Researcher: The target is a pyridoxamine 5'-phosphate oxidase N-terminal domain-containing protein from Actinomycetes.

Target sequence: MTATPDAADRTPTDSHPTAPDPTDPGRAAAGPRTAAQRRADTEHRLTHDVDAWVATVDDAATPRLTVLSFLWDGSTLLLSTASASPAGRNLATNATVQVGIGRTRDVVLVGGTVEVVDRDTLSAQEGDAFAVKTGFDPRTIRSAYAYYRVRPVTVQAWREEDELAGRWLMRDGVWLA

Starting minibinder: EFTEEEEAAFNRILETMDDAELFRIARKGGEEGKEALEEFLRENFPDLSDEIIELFVEEYSGAFDRARALRA

Here is the predicted structure of the unmutated complex.
């Protein structure tokens, strides 16, 4: 183990072992985050994390899990992948998605519905924002790519078992906190 | 514009590989990233011509180049 090495999830930041740490031992020692803190942390992660695990389902109910980059605009997540890719094919026939961000012991989970957005109809401003955040501009590829806008229906955020209570930050598309 | 053969080959690559696989290889960037992606594709699609693979690599790598330019 360290057995556990993920020790490290408890790992230090860039600079020093004593530097602030997103999992701040003092916060852990103080118990679970408040709903307001979880909402703020969730917004921060949606704004700054680049990649997410994305679960899609085909019409035979077979799941697929893949990693996609995303842009958060304050209300929706924007994804992009090739129309021919497994996730792209699944999303053409089933508009239900689950998105996981963070580590398995410090998660944000978003359940939502997907709208396909053609590259030709996405605004230049949002296309540029996607490219800047993710490092990839699908508008420049001649192969068929699309954008996929996820509208959240559920959001949960929790770190440990003591945060299972109150984990729902959104239900039925409505923020609870 | 892509010929029918080129389009079919590109779709086959994109149907077969997940974004994460291609993304990780191409993120090396520059000529080194292009060479790594070419080698990967030749190994996985040995029936595709060098010309088709090189065209795909230029297109795919260009998407990273454009994003980098916007960040500047």
């Amino acid at each position: 183990m360290t057995a556990t090495p993920d020790a490290a999830d408890r790992t230090p930041t860039d600079s020093h072992p004593t530097a602030p740490d997103p999992t701040d031992p003092g916060r852990a020692a103080a118990g679970p985050r408040t709903a307001a803190q979880r909402r703020a942390d969730t917004e921060h992660r949606l704004t700054h994390d680049v990649d997410a695990w994305v679960a899609t389902v085909d019409d035979a109910a077979t799941p697929r899990l893949t990693v996609l980059s995303f842009l958060w605009d304050g209300s929706t997540l924007l994804l992009s992948t090739a129309s021919a890719s497994p996730a792209g094919r699944n999303l053409a026939t089933n508009a239900t998605v689950q998105v996981g961000i963070g580590r398995t012991r410090d998660v944000v989970l978003v359940g939502g519905t997907v709208e396909v957005v053609d590259r030709d109809t996405l605004s230049a401003q949002e296309g540029d924002a996607f490219a800047v955040k993710t490092g990839f501009d699908p508008r420049t590829i001649r192969s068929a790519y699309a954008y996929y806008r996820v509208r959240p229906v559920t959001v949960q955020a929790w770190r440990e078992e003591d945060e299972l209570a109150g984990r729902w930050l959104m239900r039925d598309g409505v923020w609870l906190a | 514009e892509f010929t029918e053969e080129e389009e079919a080959a590109f779709n086959r690559i994109l149907e077969t590989m997940d974004d994460a696989e291609l993304f990780r290889i191409a993120r090396k960037g520059g000529e080194e990233g292009k060479e790594a992606l070419e080698e990967f594709l030749r190994e996985n699609f040995p029936d595709l011509s060098d010309e088709i693979i090189e065209l795909f690599v230029e297109e795919y790598s260009g998407a990273f180049d454009r994003a980098r330019a916007l960040r500047a």

Modeller: Every structure and effect here comes from a computed prediction of the interface, not from measurement.

Researcher: What do p.Leu14Tyr in the binder's helix 1 and p.Ala63Lys in helix 4 do?

Modeller: The pair is predicted to be damaging, so the starting design remains our template. Tyr14 keeps leucine's contacts with target Ala82 and Tyr145 and adds Ser143. Ala63, however, nestles against target Phe136, Asp137 and Ile141, with a backbone hydrogen bond to Asp137, and lysine retains only Phe136. It may be too long for this close fit.

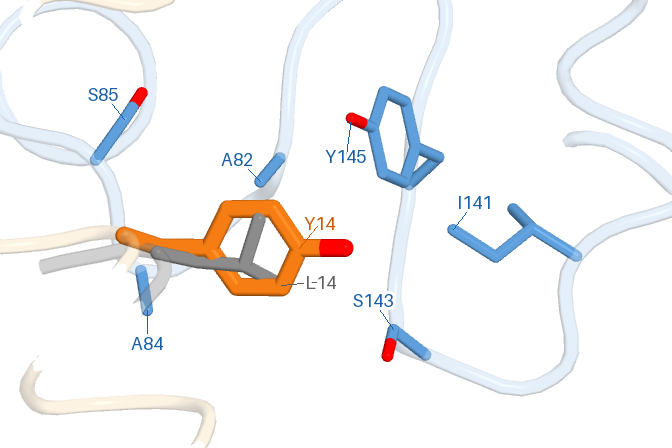
Binder p.Leu14Tyr beside target Ala82, Ser143 and Tyr145, with the old side chain gray, the new one orange and target residues blue. In every panel, a dashed line is a polar contact in that particular model; the text counts only contacts that most of the models share.

Researcher: What about p.Phe64Tyr and p.Ala67Leu, both in helix 4?

Modeller: That design is far less likely to bind, by the model. In the template, both positions touch target Phe136, and Ala67 also meets target Ala131 and Gly135. Extra bulk could crowd this patch, but the mutant cannot be placed reliably enough to tell.

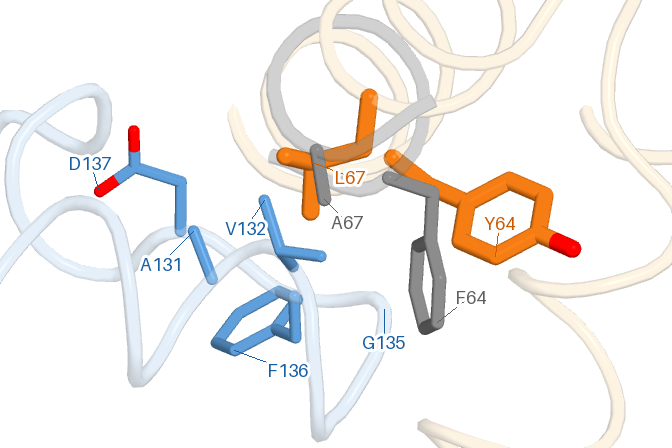
Binder p.Phe64Tyr and p.Ala67Leu near target Ala131, Gly135 and Phe136.

Researcher: And p.Phe2Leu in the N-terminal loop, with p.Leu70Phe in helix 4?

Modeller: They are predicted to be tolerated, with no gain, so the template stays. Leu2 still rests on target Arg142. Phe70 keeps leucine's contact with target Asp128 and reaches Ala131 and Val132, suggesting room for a larger hydrophobic group.

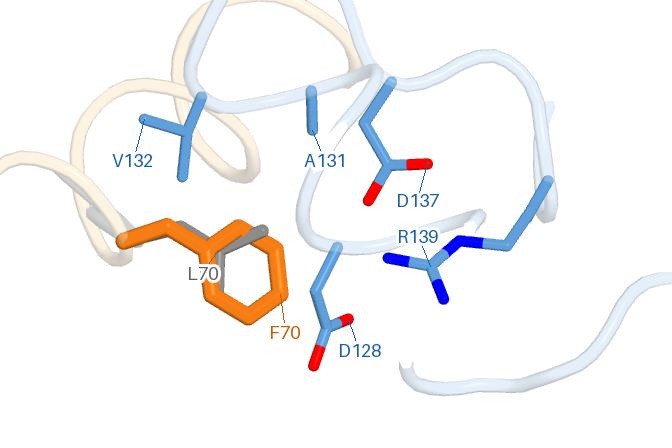
Binder p.Leu70Phe with target Asp128, Ala131 and Val132.

Researcher: How does p.Ala20Phe in helix 2 fare alongside p.Glu59Asp in helix 4?

Modeller: This step is predicted to be advantageous, and both mutations enter the template. Ala20 only grazes target Val67, whereas the phenyl ring settles against that hydrophobic strand residue. The shorter Asp59 loses the salt bridge to target Arg142, keeps the hydrogen bond to its backbone and gains contact with Ile141. Better packing at either site could explain the improvement.

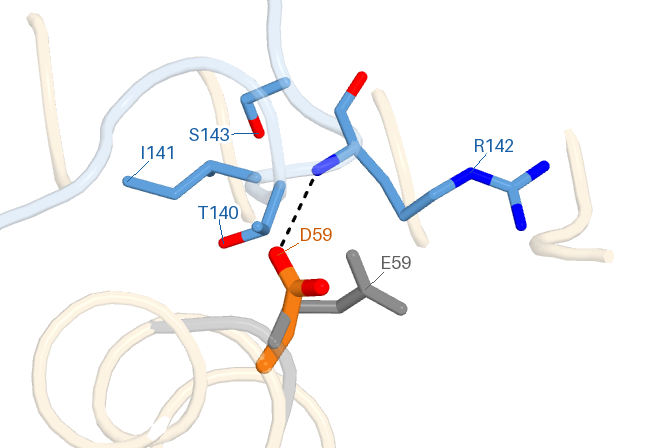
Binder p.Glu59Asp beside target Ile141 and Arg142.

Researcher: On that template, what comes of p.Glu1Asp at the N-terminus and p.Phe23His in helix 2?

Modeller: The design is about as likely to bind, by the model, and neither is kept. Either acid at position 1 merely brushes target Arg142, while histidine offers another flat ring to target Phe136.

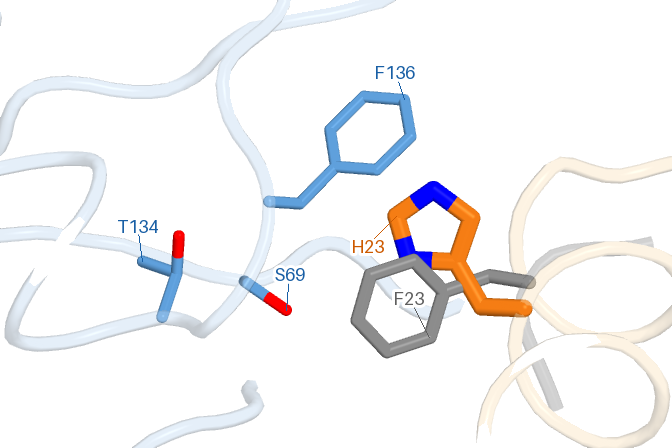
Binder p.Phe23His near target Ser69, Thr134 and Phe136.

Researcher: What of p.Asp18Glu, in the loop before helix 2, with p.Tyr60Leu in helix 4?

Modeller: The pair is predicted to be tolerated, leaving the template unchanged. The longer Glu18 preserves a hydrogen bond to target Thr66 and adds a salt bridge to target Arg64, without evident benefit. Leu60 touches target Phe136 as tyrosine does, so a ring seems optional there.

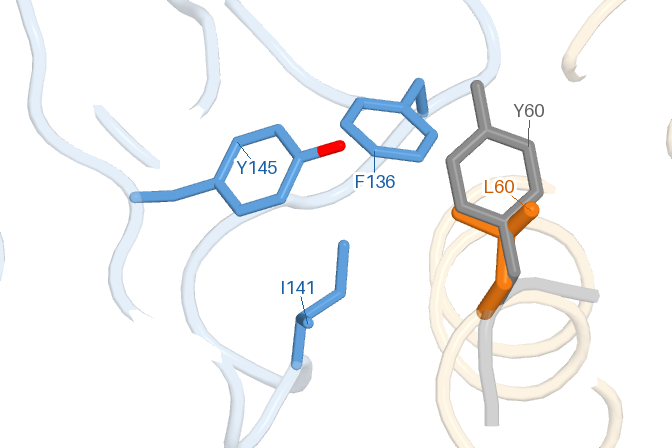
Binder p.Tyr60Leu with target Phe136, Ile141 and Tyr145.

Researcher: Suppose helix 4 takes p.Ala63Val and p.Leu70Gly.

Modeller: That is predicted to be severely damaging. Val63 loses alanine's packing and backbone hydrogen bond with target Asp137, and Gly70 gives up target Asp128. Binder Tyr60, Arg66 and Ala67 lose contacts too. Branched valine and flexible glycine both suit helices less well, so the helix may sit less securely.

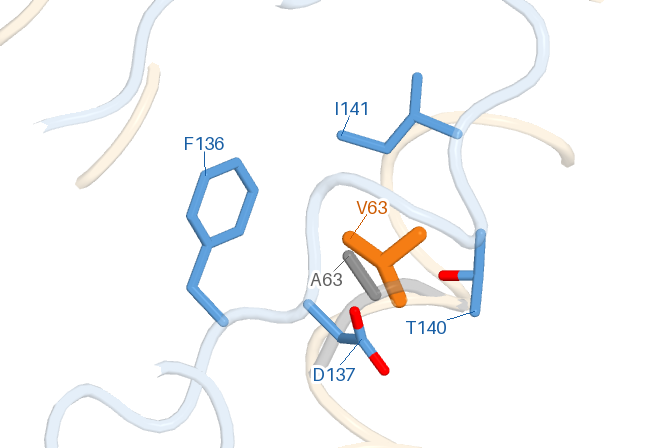
Binder p.Ala63Val near target Phe136, Asp137 and Ile141.

Researcher: And p.Asp19Val in helix 2 with p.Arg66Ser in helix 4?

Modeller: These are predicted to be tolerated, though not carried forward. Val19 exchanges a hydrogen bond to target Thr81 for glancing contacts. Ser66 loses arginine's salt bridge to target Asp137 and its contact with Thr140, but hydrogen-bonds to Asp137, which may compensate.

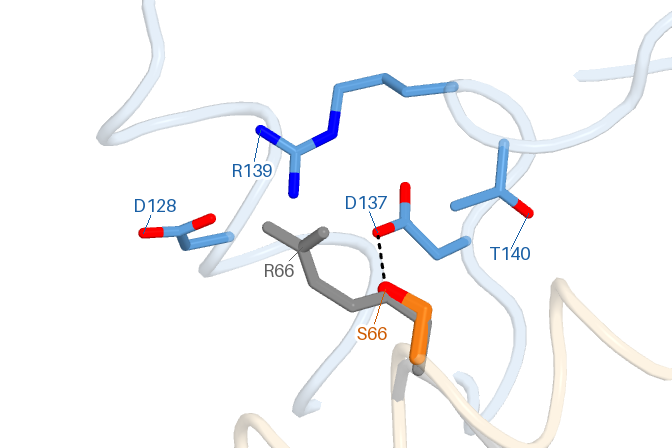
Binder p.Arg66Ser beside target Asp137, Arg139 and Thr140.

Researcher: What happens with p.Phe20Arg and p.Leu70Asn?

Modeller: By the model, binding becomes far less likely. Arg20 stays against target Val67 and even forms a salt bridge with target Asp51. Asn70, though, only skims target Asp128 where leucine packs, and binder Arg71 loses its hydrogen bond to the backbone of target Lys133. A small polar residue may loosen this end of helix 4, although Arg20 could share the blame.

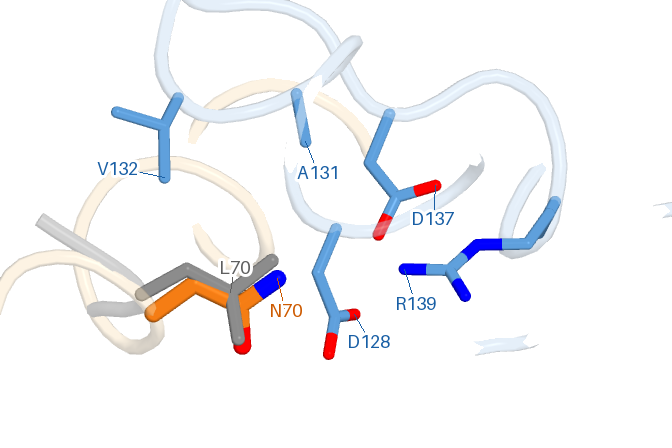
Binder p.Leu70Asn with target Asp128, Ala131, Asp137 and Arg139.

Researcher: How about p.Glu1Lys with p.Arg66Ile?

Modeller: This step is predicted to be strongly damaging. Position 1 still hardly reaches target Arg142, though it now carries a like charge. Ile66 keeps target Thr140 but loses Asp137, and unlike serine it has no side-chain hydrogen bond to offer. That may matter, as may a lost salt bridge between binder Glu15 and target Arg89.

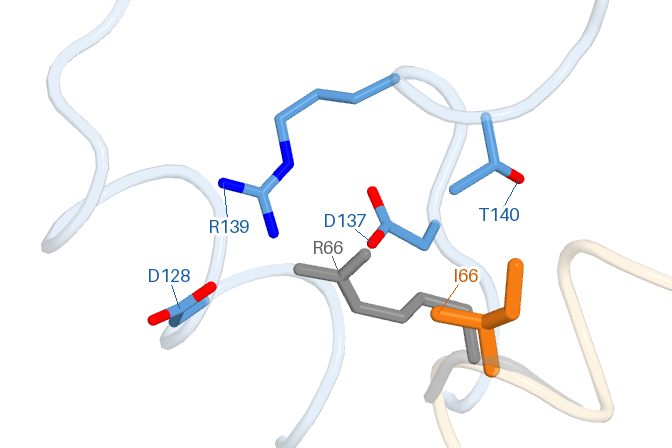
Binder p.Arg66Ile near target Asp137 and Thr140.

Researcher: What if p.Asp59Glu restores the glutamate, together with p.Phe64Met?

Modeller: The combination is predicted to be tolerated, and the template stands. Glu59 regains the salt bridge to target Arg142, and flexible, hydrophobic Met64 maintains contact with target Phe136. This hints that Phe20 matters more than Asp59 in their shared gain, but neither is isolated.

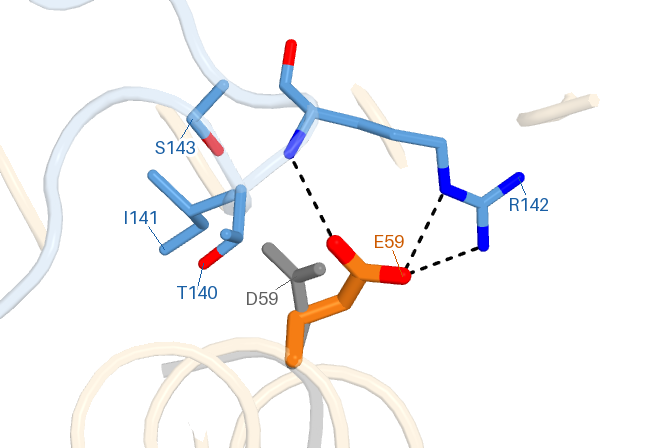
Binder p.Asp59Glu beside target Ile141 and Arg142.

Researcher: And p.Arg66Phe with p.Arg71Lys, toward the end of helix 4?

Modeller: The result is less likely to bind, by the model. Phe66 lies against target Asp137 and Thr140 but cannot form the salt bridge. Lys71 still touches target Val132, without arginine's hydrogen bonds to the backbone of Val132 and Lys133. Packing alone seems not to replace these polar links.

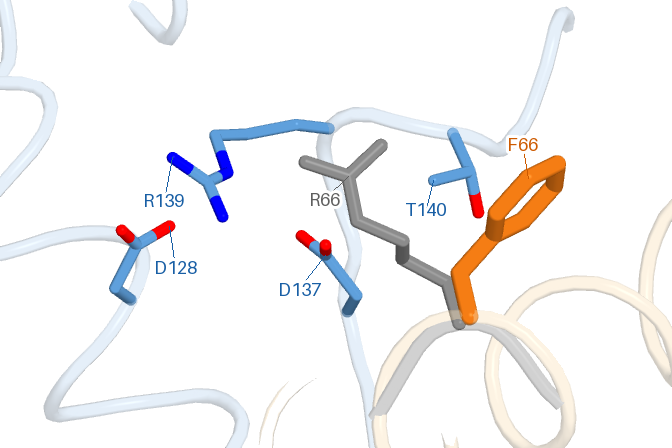
Binder p.Arg66Phe with target Asp137, Arg139 and Thr140.

Researcher: What follows from p.Asn11Asp in helix 1 and p.Phe23Arg?

Modeller: Both together are predicted to be tolerated, without displacing the template. Asp11 has a fainter contact with target Ala84 than asparagine does. Arg23 still leans on target Phe136 and adds a hydrogen bond to the backbone of Ser80, so its long chain and flat tip may stand in for the ring.

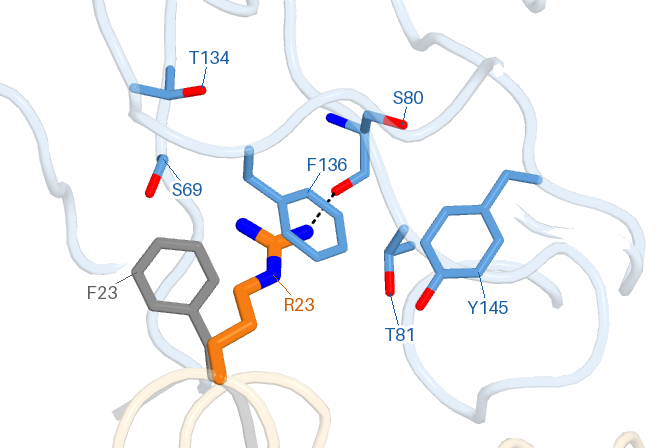
Binder p.Phe23Arg near target Ser80 and Phe136.

Researcher: How does p.Phe64Tyr do when paired with p.Leu70Lys?

Modeller: It is predicted to be highly damaging. Tyr64 scarcely reaches target Phe136, where phenylalanine packs, perhaps because the hydroxyl fits this nonpolar spot poorly. Lys70 gains a salt bridge to target Asp128 but brings positive charge close to target Arg139. Either mutation could be responsible.

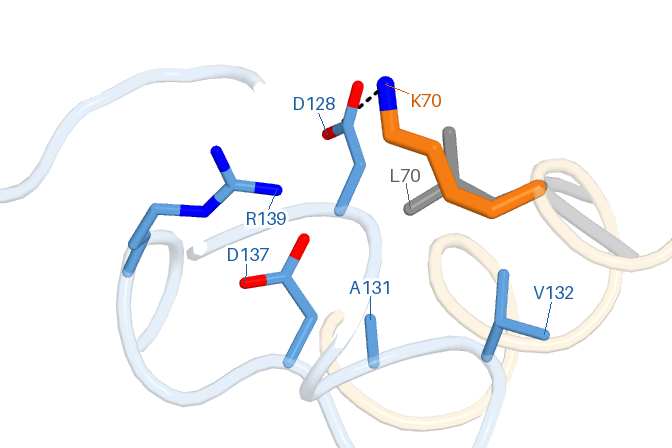
Binder p.Leu70Lys beside target Asp128 and Arg139.

Researcher: What about p.Asp59Gln and p.Ala67Met?

Modeller: By the model, this design is much less likely to bind. Gln59 no longer packs against target Arg142 but bonds to its backbone and to Ser143. Met67 keeps only target Phe136, losing Ala131 and Gly135, and binder Ala63 loses its backbone bond to target Asp137. Bulk at position 67 plausibly props the helix away from the target loop.

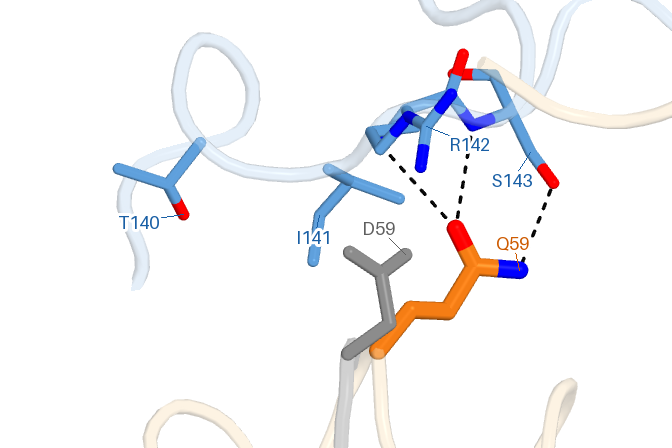
Binder p.Asp59Gln with target Ile141, Arg142 and Ser143.

Researcher: And p.Leu14Tyr with p.Asp19Ile?

Modeller: The pair is predicted to be advantageous and becomes part of the template. Here Leu14 packs only against target Ala82, while the larger tyrosine also reaches Ser143 and Tyr145. Ile19 trades the hydrogen bond to target Thr81 for light contacts that include target Val67 and Leu68, and binder Asp59 gains hydrogen bonds to target Ser143. Broader coverage may explain the gain. It also points to Lys63 as the likelier problem in the first step.

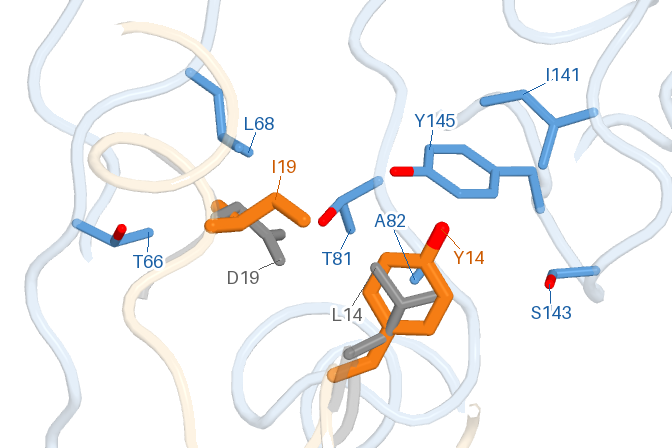
Binder p.Leu14Tyr and p.Asp19Ile near target Leu68, Thr81, Ala82, Ser143 and Tyr145.

Researcher: From there, what do p.Tyr14Glu and p.Arg71Tyr do?

Modeller: They are predicted to be damaging. Glu14 keeps target Ala82 and hydrogen-bonds to Ser143, but loses the ring's contact with Tyr145. Tyr71 holds target Val132 yet drops the backbone bond to Lys133. Binder Ala63 also loses contacts, so the cost may be spread over several sites.

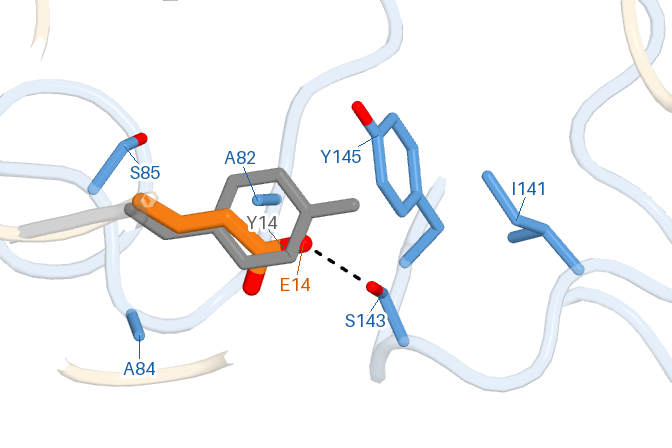
Binder p.Tyr14Glu beside target Ala82, Ser143 and Tyr145.

Researcher: Which design comes out best overall?

Modeller: The template carrying p.Leu14Tyr, p.Asp19Ile, p.Ala20Phe and p.Glu59Asp. By the model, it is far more likely to bind than the start, and its interface is confidently predicted.

Final sequence: EFTEEEEAAFNRIYETMDIFELFRIARKGGEEGKEALEEFLRENFPDLSDEIIELFVEDYSGAFDRARALRA

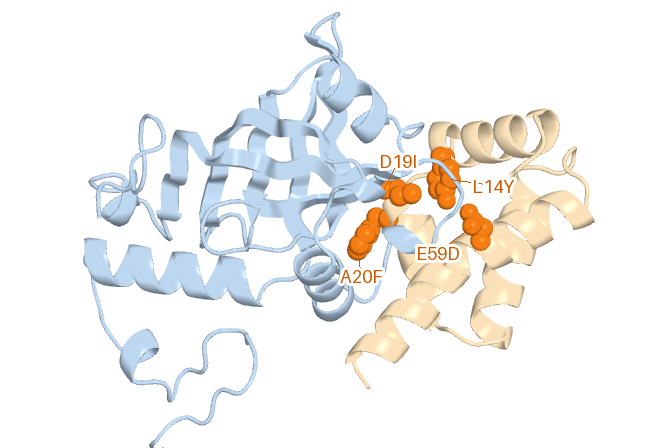
The final complex, with the target pale blue, the binder pale orange and side chains that differ from the start as orange spheres.

Researcher: So what does this target want from a binder?

Modeller: The mutations come in pairs, so preferences at single positions are inferences. The predictions favor helix 4 lying close along the target's surface from Asp128 to Ser143, centred on Phe136. On the binder, that means small alanines at 63 and 67, with hydrophobic residues around them: tyrosine or leucine at 60, phenylalanine or methionine at 64, and leucine or phenylalanine at 70.

They also favor polar anchors: an acid at binder position 59 for target Arg142, a hydrogen-bond donor such as arginine or serine at 66 for target Asp137, and arginine at 71 for the target backbone. Beyond helix 4, the best design sets Tyr14 against target Tyr145 and Phe20 against target Val67, with Ile19 alongside. Binder position 23 is permissive.

The predictions argue against larger residues at binder positions 63 and 67, tyrosine at 64, hydrophobic replacements at 66, and glycine or polar residues at 70. An added salt bridge is no assurance of better predicted binding.